Q: The target is the molybdopterin synthase sulfur carrier subunit from Puniceicoccus: MNTVTILYFGLLKEEAGVTEETISTELTTVSALYHNRATEHEISFPENSLKFARNEVFCDQHERINHGDTVAFMPPMAGG

The starting design is an antibody Fv: VH: QVQLQQSGPELEKPGASVKISCKASGYTFTDYNMNWVKQSHGKSLEWIGLIDLLYGMKSYNQKFRGKATLTVDKSSSTAYMDLLSLTSEDSAVYFCARQPYETGALDYWGSGTPVTVSS VL: DIELTQSPAIMSASPGEKVTMTCSASSSDISIHWYQQKSGTSPKRWIYDTSNLFSGVPGRFSGSGSGNSYSLTISSVEAEDDATYYCQQNHNYIGTFGSGTKVEIK

Structure prediction before any mutation:
């Protein structure tokens, strides 16, 4: 069991209904985490349309997650 | 007019750390990425990393992971770079450079901060 | 990581000559940007997205390329073009510079 904090940005925040949540999980990758949270919150964005970060550094969906990590789900950046 | 004002020259000993600042003015700080670039004397440019000011996320050149740490203070429109465990190979001029999200080009550059690490 | 290889490293030209320098990328069909740097100064924005000149860049400069090969051309060099020119890319938030082409005007 790992404790992970999840941050939702942009329209993901609106769909999830929360900005931040902390969960206990046995999931080990950003991809698995996203699918779990997208199911729970009924998030409509497919994984391949998003950007991810772990501990404030951009990563891909295959990044492994560890206890105490903060994982961010972001829509693609739009210009200013 | 867009300006990136960098902190002044640094002289340090091996093993020390230094924090370089880049204060932005003339634009909305959070609408752009901020990049950092190294140039050793007479050498080419090396990209160190960037910070996305919209979400505060970072990307690093793998060579500089563990060497450089990028942060920002949005209230003062200032970007920072910390260089850790300095060696003589860290002696260089360090630039900050603004990046629009759309074009990806580094459109405005700071004047550079010289860092000298004594041997 | 995408590698950028610039050639030549150094070139000489007389005023009025046409010069062309190249930037080869390890991945195809990326956006290449160019910067001009004179000794003792910061780099300056020059060309973005392969072929678009920034405001204030003289019209004798042009950029072109596709696939793995990109170039910067000066149609008729002037003394003020004495500088080093760098190509750069930042696909997927990872930036890379070429090693530069130094243009010396005689």

How does it sit?

A: All structures and outcomes here are computed predictions, with no laboratory measurement behind them. Numbering runs sequentially along each chain; binder residues are marked VH or VL, and the rest are the target's.

CDR-H2 makes most of the contacts. VH Tyr55 and VH Met57 cover a hydrophobic patch around Phe9 and Met74, while VH Lys58 forms backbone hydrogen bonds with Glu56 and Phe58. CDR-H3 meets the target's tail at Met77 and Gly79, and CDR-L3 reaches Lys51.

Q: What happens in the first trial, with VH Asp31 to Val and VH Tyr55 to Leu?

A: VH Asp31, in CDR-H1, has no lasting target contact; VH Tyr55 lies against Phe9, Met74 and Met77. Predicted binding is essentially unchanged. The valine stays unengaged, the leucine keeps all three partners and adds Phe58, and VH Tyr60 meets Val57. This patch seems to accept aliphatic as well as aromatic side chains.

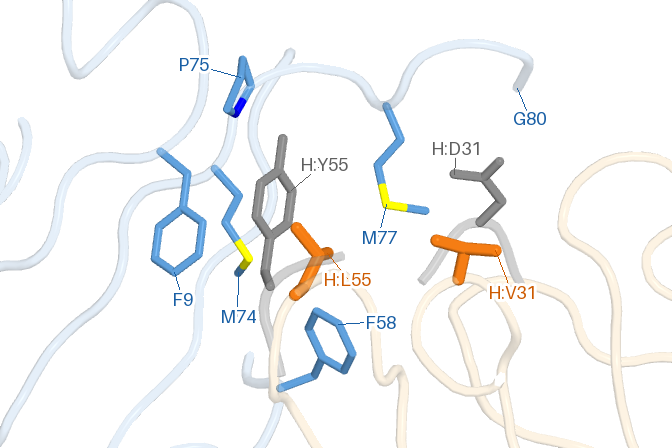
VH Tyr55 to Leu and VH Asp31 to Val, with Phe9, Phe58, Met74 and Met77; old side chains are gray, new ones orange and target residues blue. These views use one predicted model apiece and draw its polar contacts as dashes; some don't hold up in repeat predictions, and the text doesn't count them.

Q: And VH Ser59 to Trp with VL Tyr93 to Pro?

A: VH Ser59, in CDR-H2, grazes Phe58, and VL Tyr93, in CDR-L3, rests on Lys51, Phe58 and Met77. Predicted affinity falls sharply. The binder can no longer be placed reliably. Tryptophan's bulk or proline's backbone constraint could be responsible.

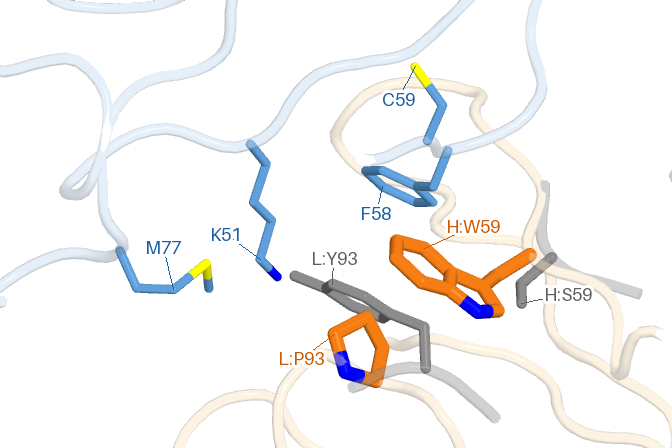
VH Ser59 to Trp and VL Tyr93 to Pro, with Lys51, Phe58 and Met77.

Q: What about VL Asn92 to Trp and VL Tyr93 to Met?

A: VL Asn92 brushes Lys51, beside the tyrosine's three contacts. Predicted affinity holds about level. The tryptophan finds no stable partner, and the methionine keeps Lys51 and Phe58. VH Glu102 gains a salt bridge to Lys51 while VH Tyr101 loses Met77, so gains and losses may cancel.

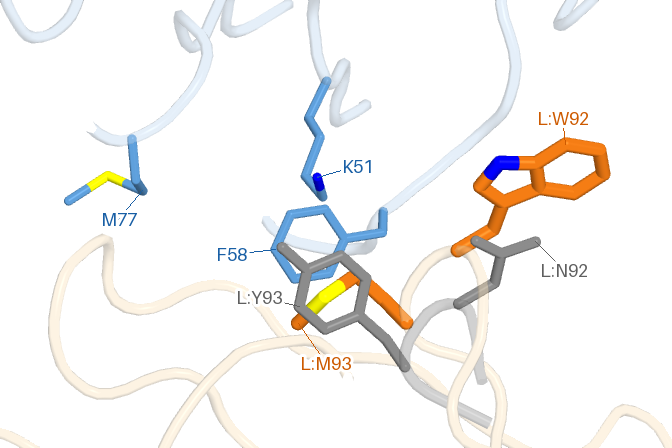
VL Tyr93 to Met and VL Asn92 to Trp, with Lys51, Phe58 and Met77.

Q: How does VL Tyr93 to His fare?

A: This replaces the ring lying on Lys51, Phe58 and Met77, and predicted binding is much the same. Histidine touches the first two and hydrogen-bonds to Lys51, perhaps just offsetting the lost Met77 contact.

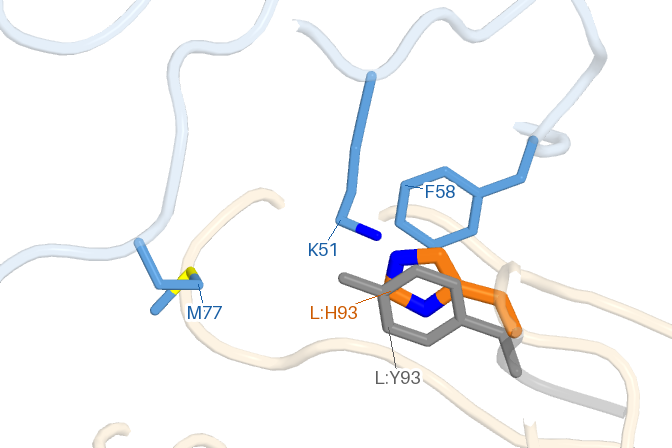
VL Tyr93 to His, with Lys51, Phe58 and Met77.

Q: And VH Ser59 to Tyr?

A: The serine only skims Phe58. Predicted binding is greatly reduced, and no dependable arrangement of the complex emerges. This replacement stands alone, so the position clearly matters despite its slight contact. A large ring may disturb the backbone pairing next door.

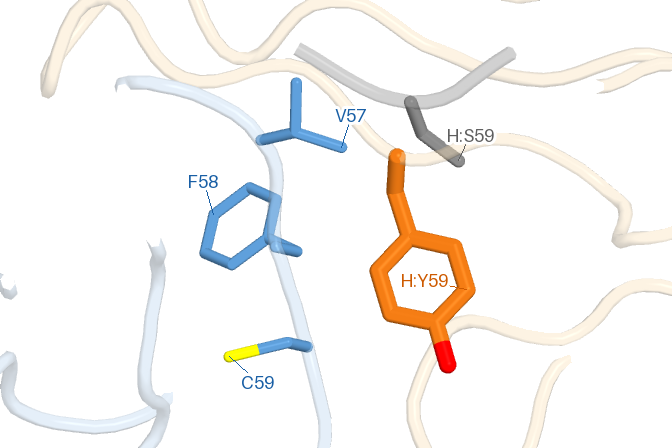
VH Ser59 to Tyr, with Val57, Phe58 and Cys59.

Q: What follows from VH Ser59 to Arg with VH Tyr101 to Asp?

A: The serine sits at the edge of Phe58, and VH Tyr101, in CDR-H3, leans on Met77. Predicted affinity falls, and the binder's placement becomes uncertain. Arginine may fit poorly, and aspartate is an unlikely partner for methionine, but their effects cannot be separated.

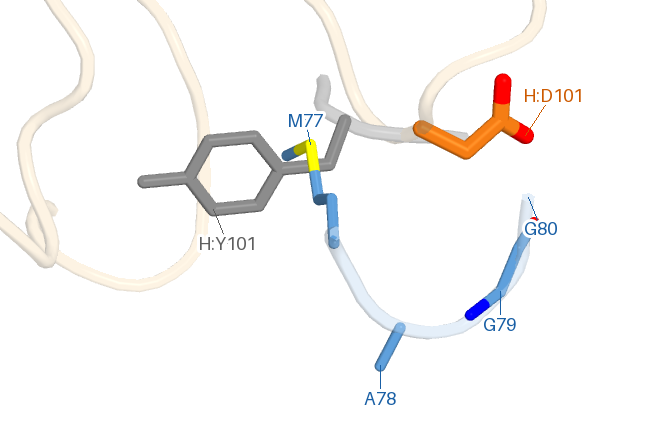
VH Tyr101 to Asp, with Met77, Ala78, Gly79 and Gly80.

Q: What does VL Tyr93 to Glu do?

A: Again the tyrosine against Lys51, Phe58 and Met77 is replaced. Predicted binding is improved, and this becomes the running best. Glutamate still lies against Lys51 and Phe58 and forms a salt bridge with the lysine. Methionine and histidine kept those same neighbours without a gain, so the complementary charge probably makes the difference.

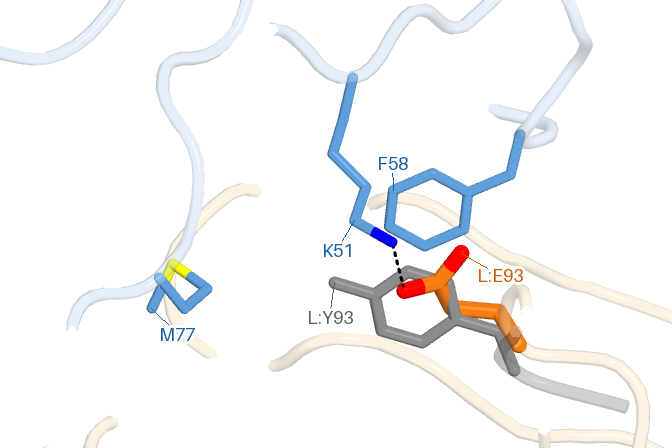
VL Tyr93 to Glu, with Lys51, Phe58 and Met77.

Q: And VH Glu102 to Tyr?

A: This CDR-H3 glutamate is in light contact with Gly79. Against the new running best, predicted binding is reduced. The tyrosine makes a backbone hydrogen bond with Gly80, so the contacts do not explain the loss.

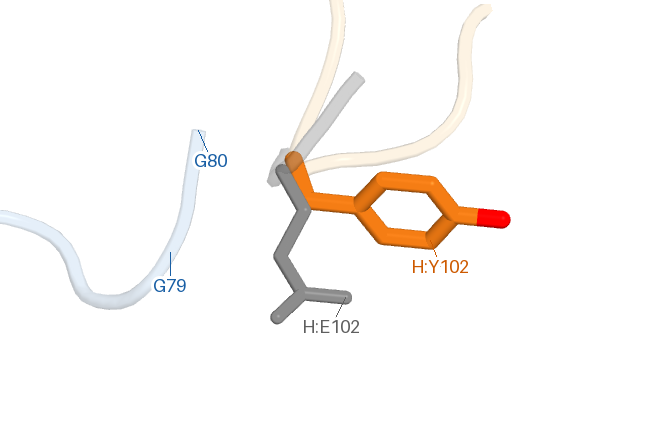
VH Glu102 to Tyr, with Gly79 and Gly80.

Q: What about VH Gly56 to Val with VH Lys58 to Arg?

A: VH Gly56 brushes Glu56. In the running best, VH Lys58 forms a salt bridge with Glu56 alongside its backbone bonds to Glu56 and Phe58. Predicted affinity rises, and both replacements are carried forward. The contacts stay the same, leaving the cause open. Valine might restrain the loop, or arginine's broad charged group might pair better with the carboxylate.

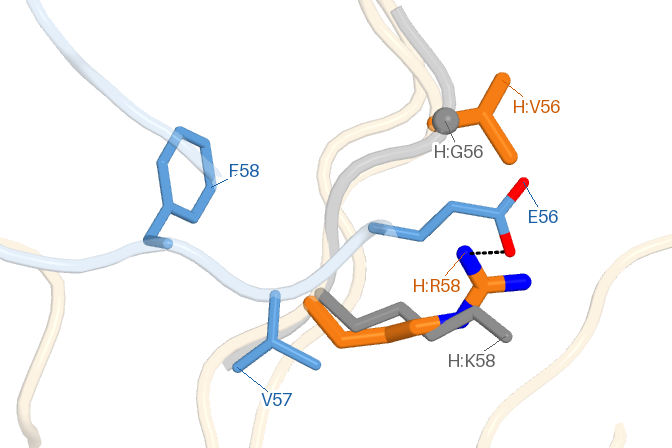
VH Lys58 to Arg and VH Gly56 to Val, with Glu56, Val57 and Phe58.

Q: How do VH Arg58 to Lys and VL Glu93 to Tyr fare together?

A: VH Arg58 bonds to Glu56 and Phe58, while VL Glu93 pairs with Lys51 and touches Phe58. With both starting residues restored, predicted affinity falls steeply. The lysine keeps the arginine's bonds, but the tyrosine only rests on Lys51 and Phe58. Losing that salt bridge likely contributes, though the lysine may share the cost.

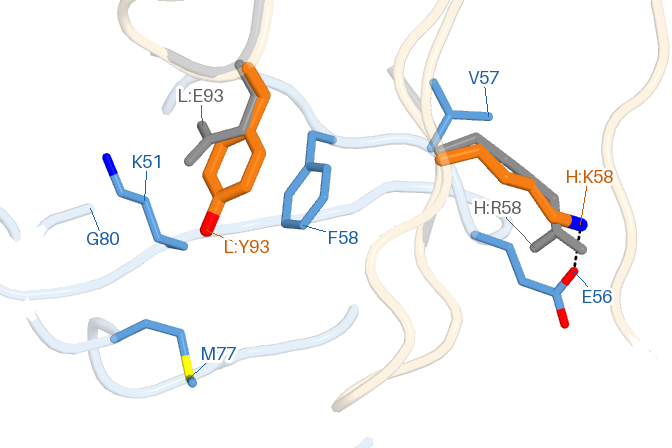
VH Arg58 to Lys and VL Glu93 to Tyr, with Lys51, Glu56 and Phe58.

Q: And VH Asp52 to Lys with VH Arg58 to Ile?

A: VH Asp52, in CDR-H2, lies against Phe58; the arginine supplies backbone bonds and the Glu56 salt bridge. Predicted binding is severely reduced, with no trustworthy model of the complex. Isoleucine cannot pair with Glu56, and the lysine reverses a charge at the interface; either could be costly.

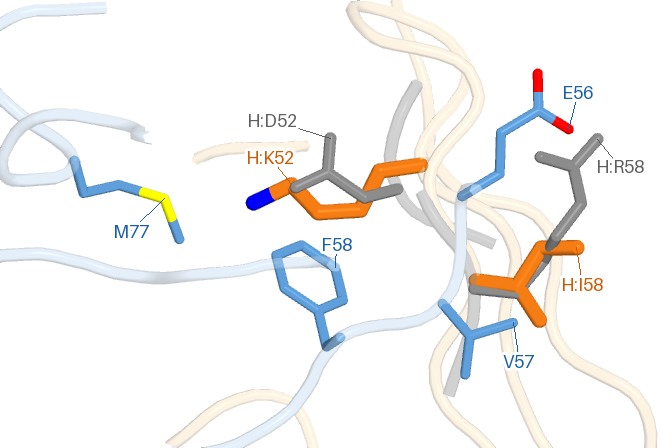
VH Arg58 to Ile and VH Asp52 to Lys, with Glu56, Phe58 and Met77.

Q: What comes of VH Arg58 to Gly and VH Ser59 to Thr?

A: The arginine holds Glu56 and Phe58, and the serine grazes Phe58. There is a large fall in predicted affinity, and the binder's position is unresolved. Glycine removes the charge and may loosen the paired backbone, while threonine's branch may be unwelcome too.

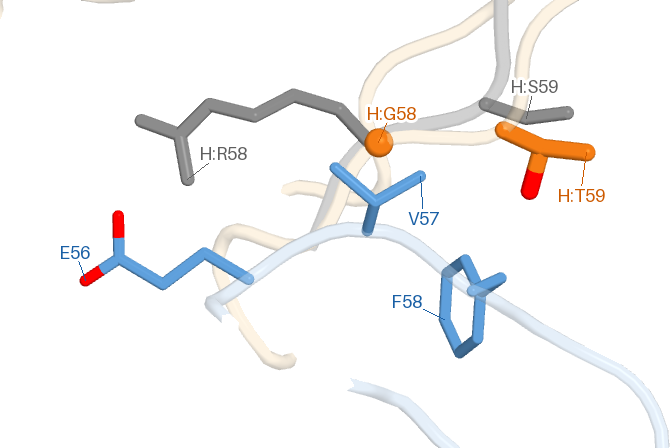
VH Arg58 to Gly and VH Ser59 to Thr, with Glu56, Val57 and Phe58.

Q: And VH Pro100 to Thr?

A: This CDR-H3 proline makes no consistent target contact. Predicted binding is effectively unchanged, so the proline stays. Threonine makes none either, suggesting some freedom here.

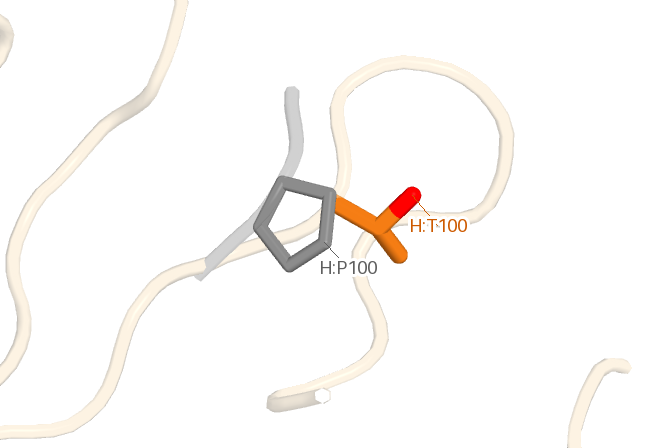
VH Pro100 to Thr, with no target residue near enough to draw.

Q: What about VH Asp52 to Glu with VL Asn90 to Ile?

A: The aspartate touches Phe58, while VL Asn90, in CDR-L3, has no regular target partner. Predicted binding is improved, and both join the running best. Glutamate keeps the negative charge and, one carbon longer, reaches Met77 as well as Phe58. The isoleucine stays unengaged but could shape its loop, so neither earns sole credit.

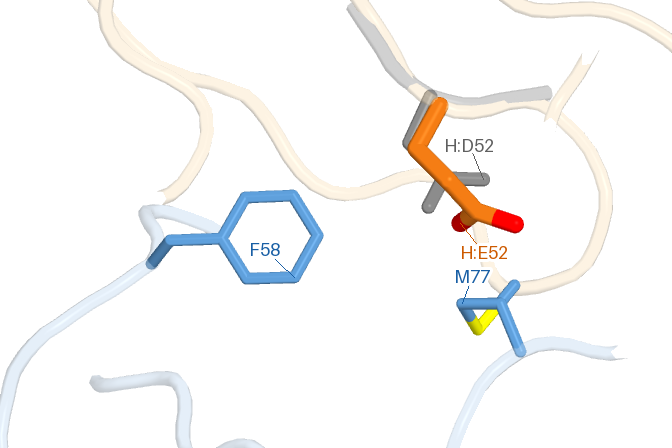
VH Asp52 to Glu, with Phe58 and Met77.

Q: And VH Leu50 to Arg?

A: This CDR-H2 leucine has no sustained contact with the target. Predicted affinity falls. Arginine gains no partner, while VH Tyr55 loses Met77 and VH Glu102 loses Gly79. The long, charged side chain may unsettle the loops that hold the tail.

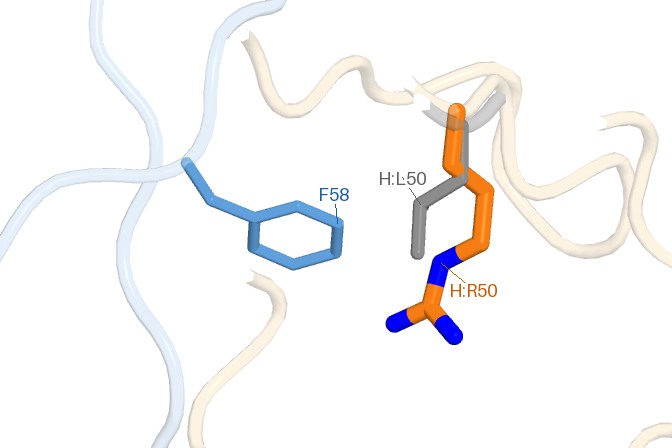
VH Leu50 to Arg, with Phe58.

Q: Which design is best overall?

A: It combines VH Asp52 to Glu, VH Gly56 to Val, VH Lys58 to Arg, VL Asn90 to Ile and VL Tyr93 to Glu. Its predicted binding is greatly improved over the start, with a confidently modelled interface.

Its sequence is: VH: QVQLQQSGPELEKPGASVKISCKASGYTFTDYNMNWVKQSHGKSLEWIGLIELLYVMRSYNQKFRGKATLTVDKSSSTAYMDLLSLTSEDSAVYFCARQPYETGALDYWGSGTPVTVSS VL: DIELTQSPAIMSASPGEKVTMTCSASSSDISIHWYQQKSGTSPKRWIYDTSNLFSGVPGRFSGSGSGNSYSLTISSVEAEDDATYYCQQIHNEIGTFGSGTKVEIK

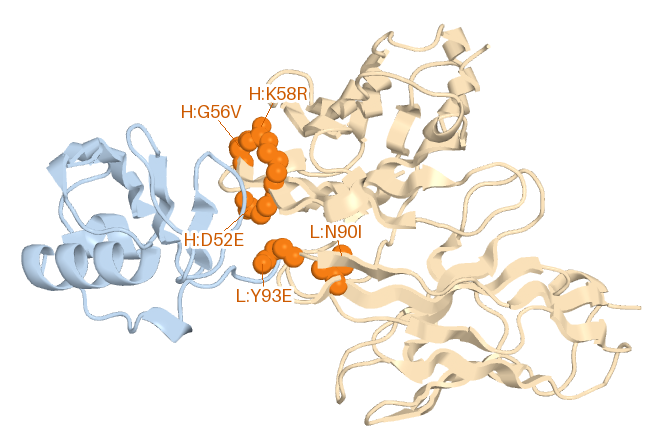
The final complex, with the target pale blue, the binder pale orange and side chains that differ from the start as orange spheres.

Q: What does this target want from a binder?

A: The predictions favor hydrophobic cover over Phe9, Phe58, Met74 and Met77, supplied by VH Leu54, VH Met57 and tyrosine or leucine at VH 55. They also favor backbone pairing and two salt bridges: VH Arg58 to Glu56, and VL Glu93 to Lys51. That glutamate is the only gain traced to a single replacement. Glutamate at VH 52 suits Phe58 and Met77, though it arrived with VL Ile90, just as VH Arg58 arrived with VH Val56.

The predictions argue against tyrosine at VH 102 and arginine at VH 50. They also favor keeping serine at VH 59 and a positive charge at VH 58, since every design lacking either lost its reliable placement, although most carried a second replacement.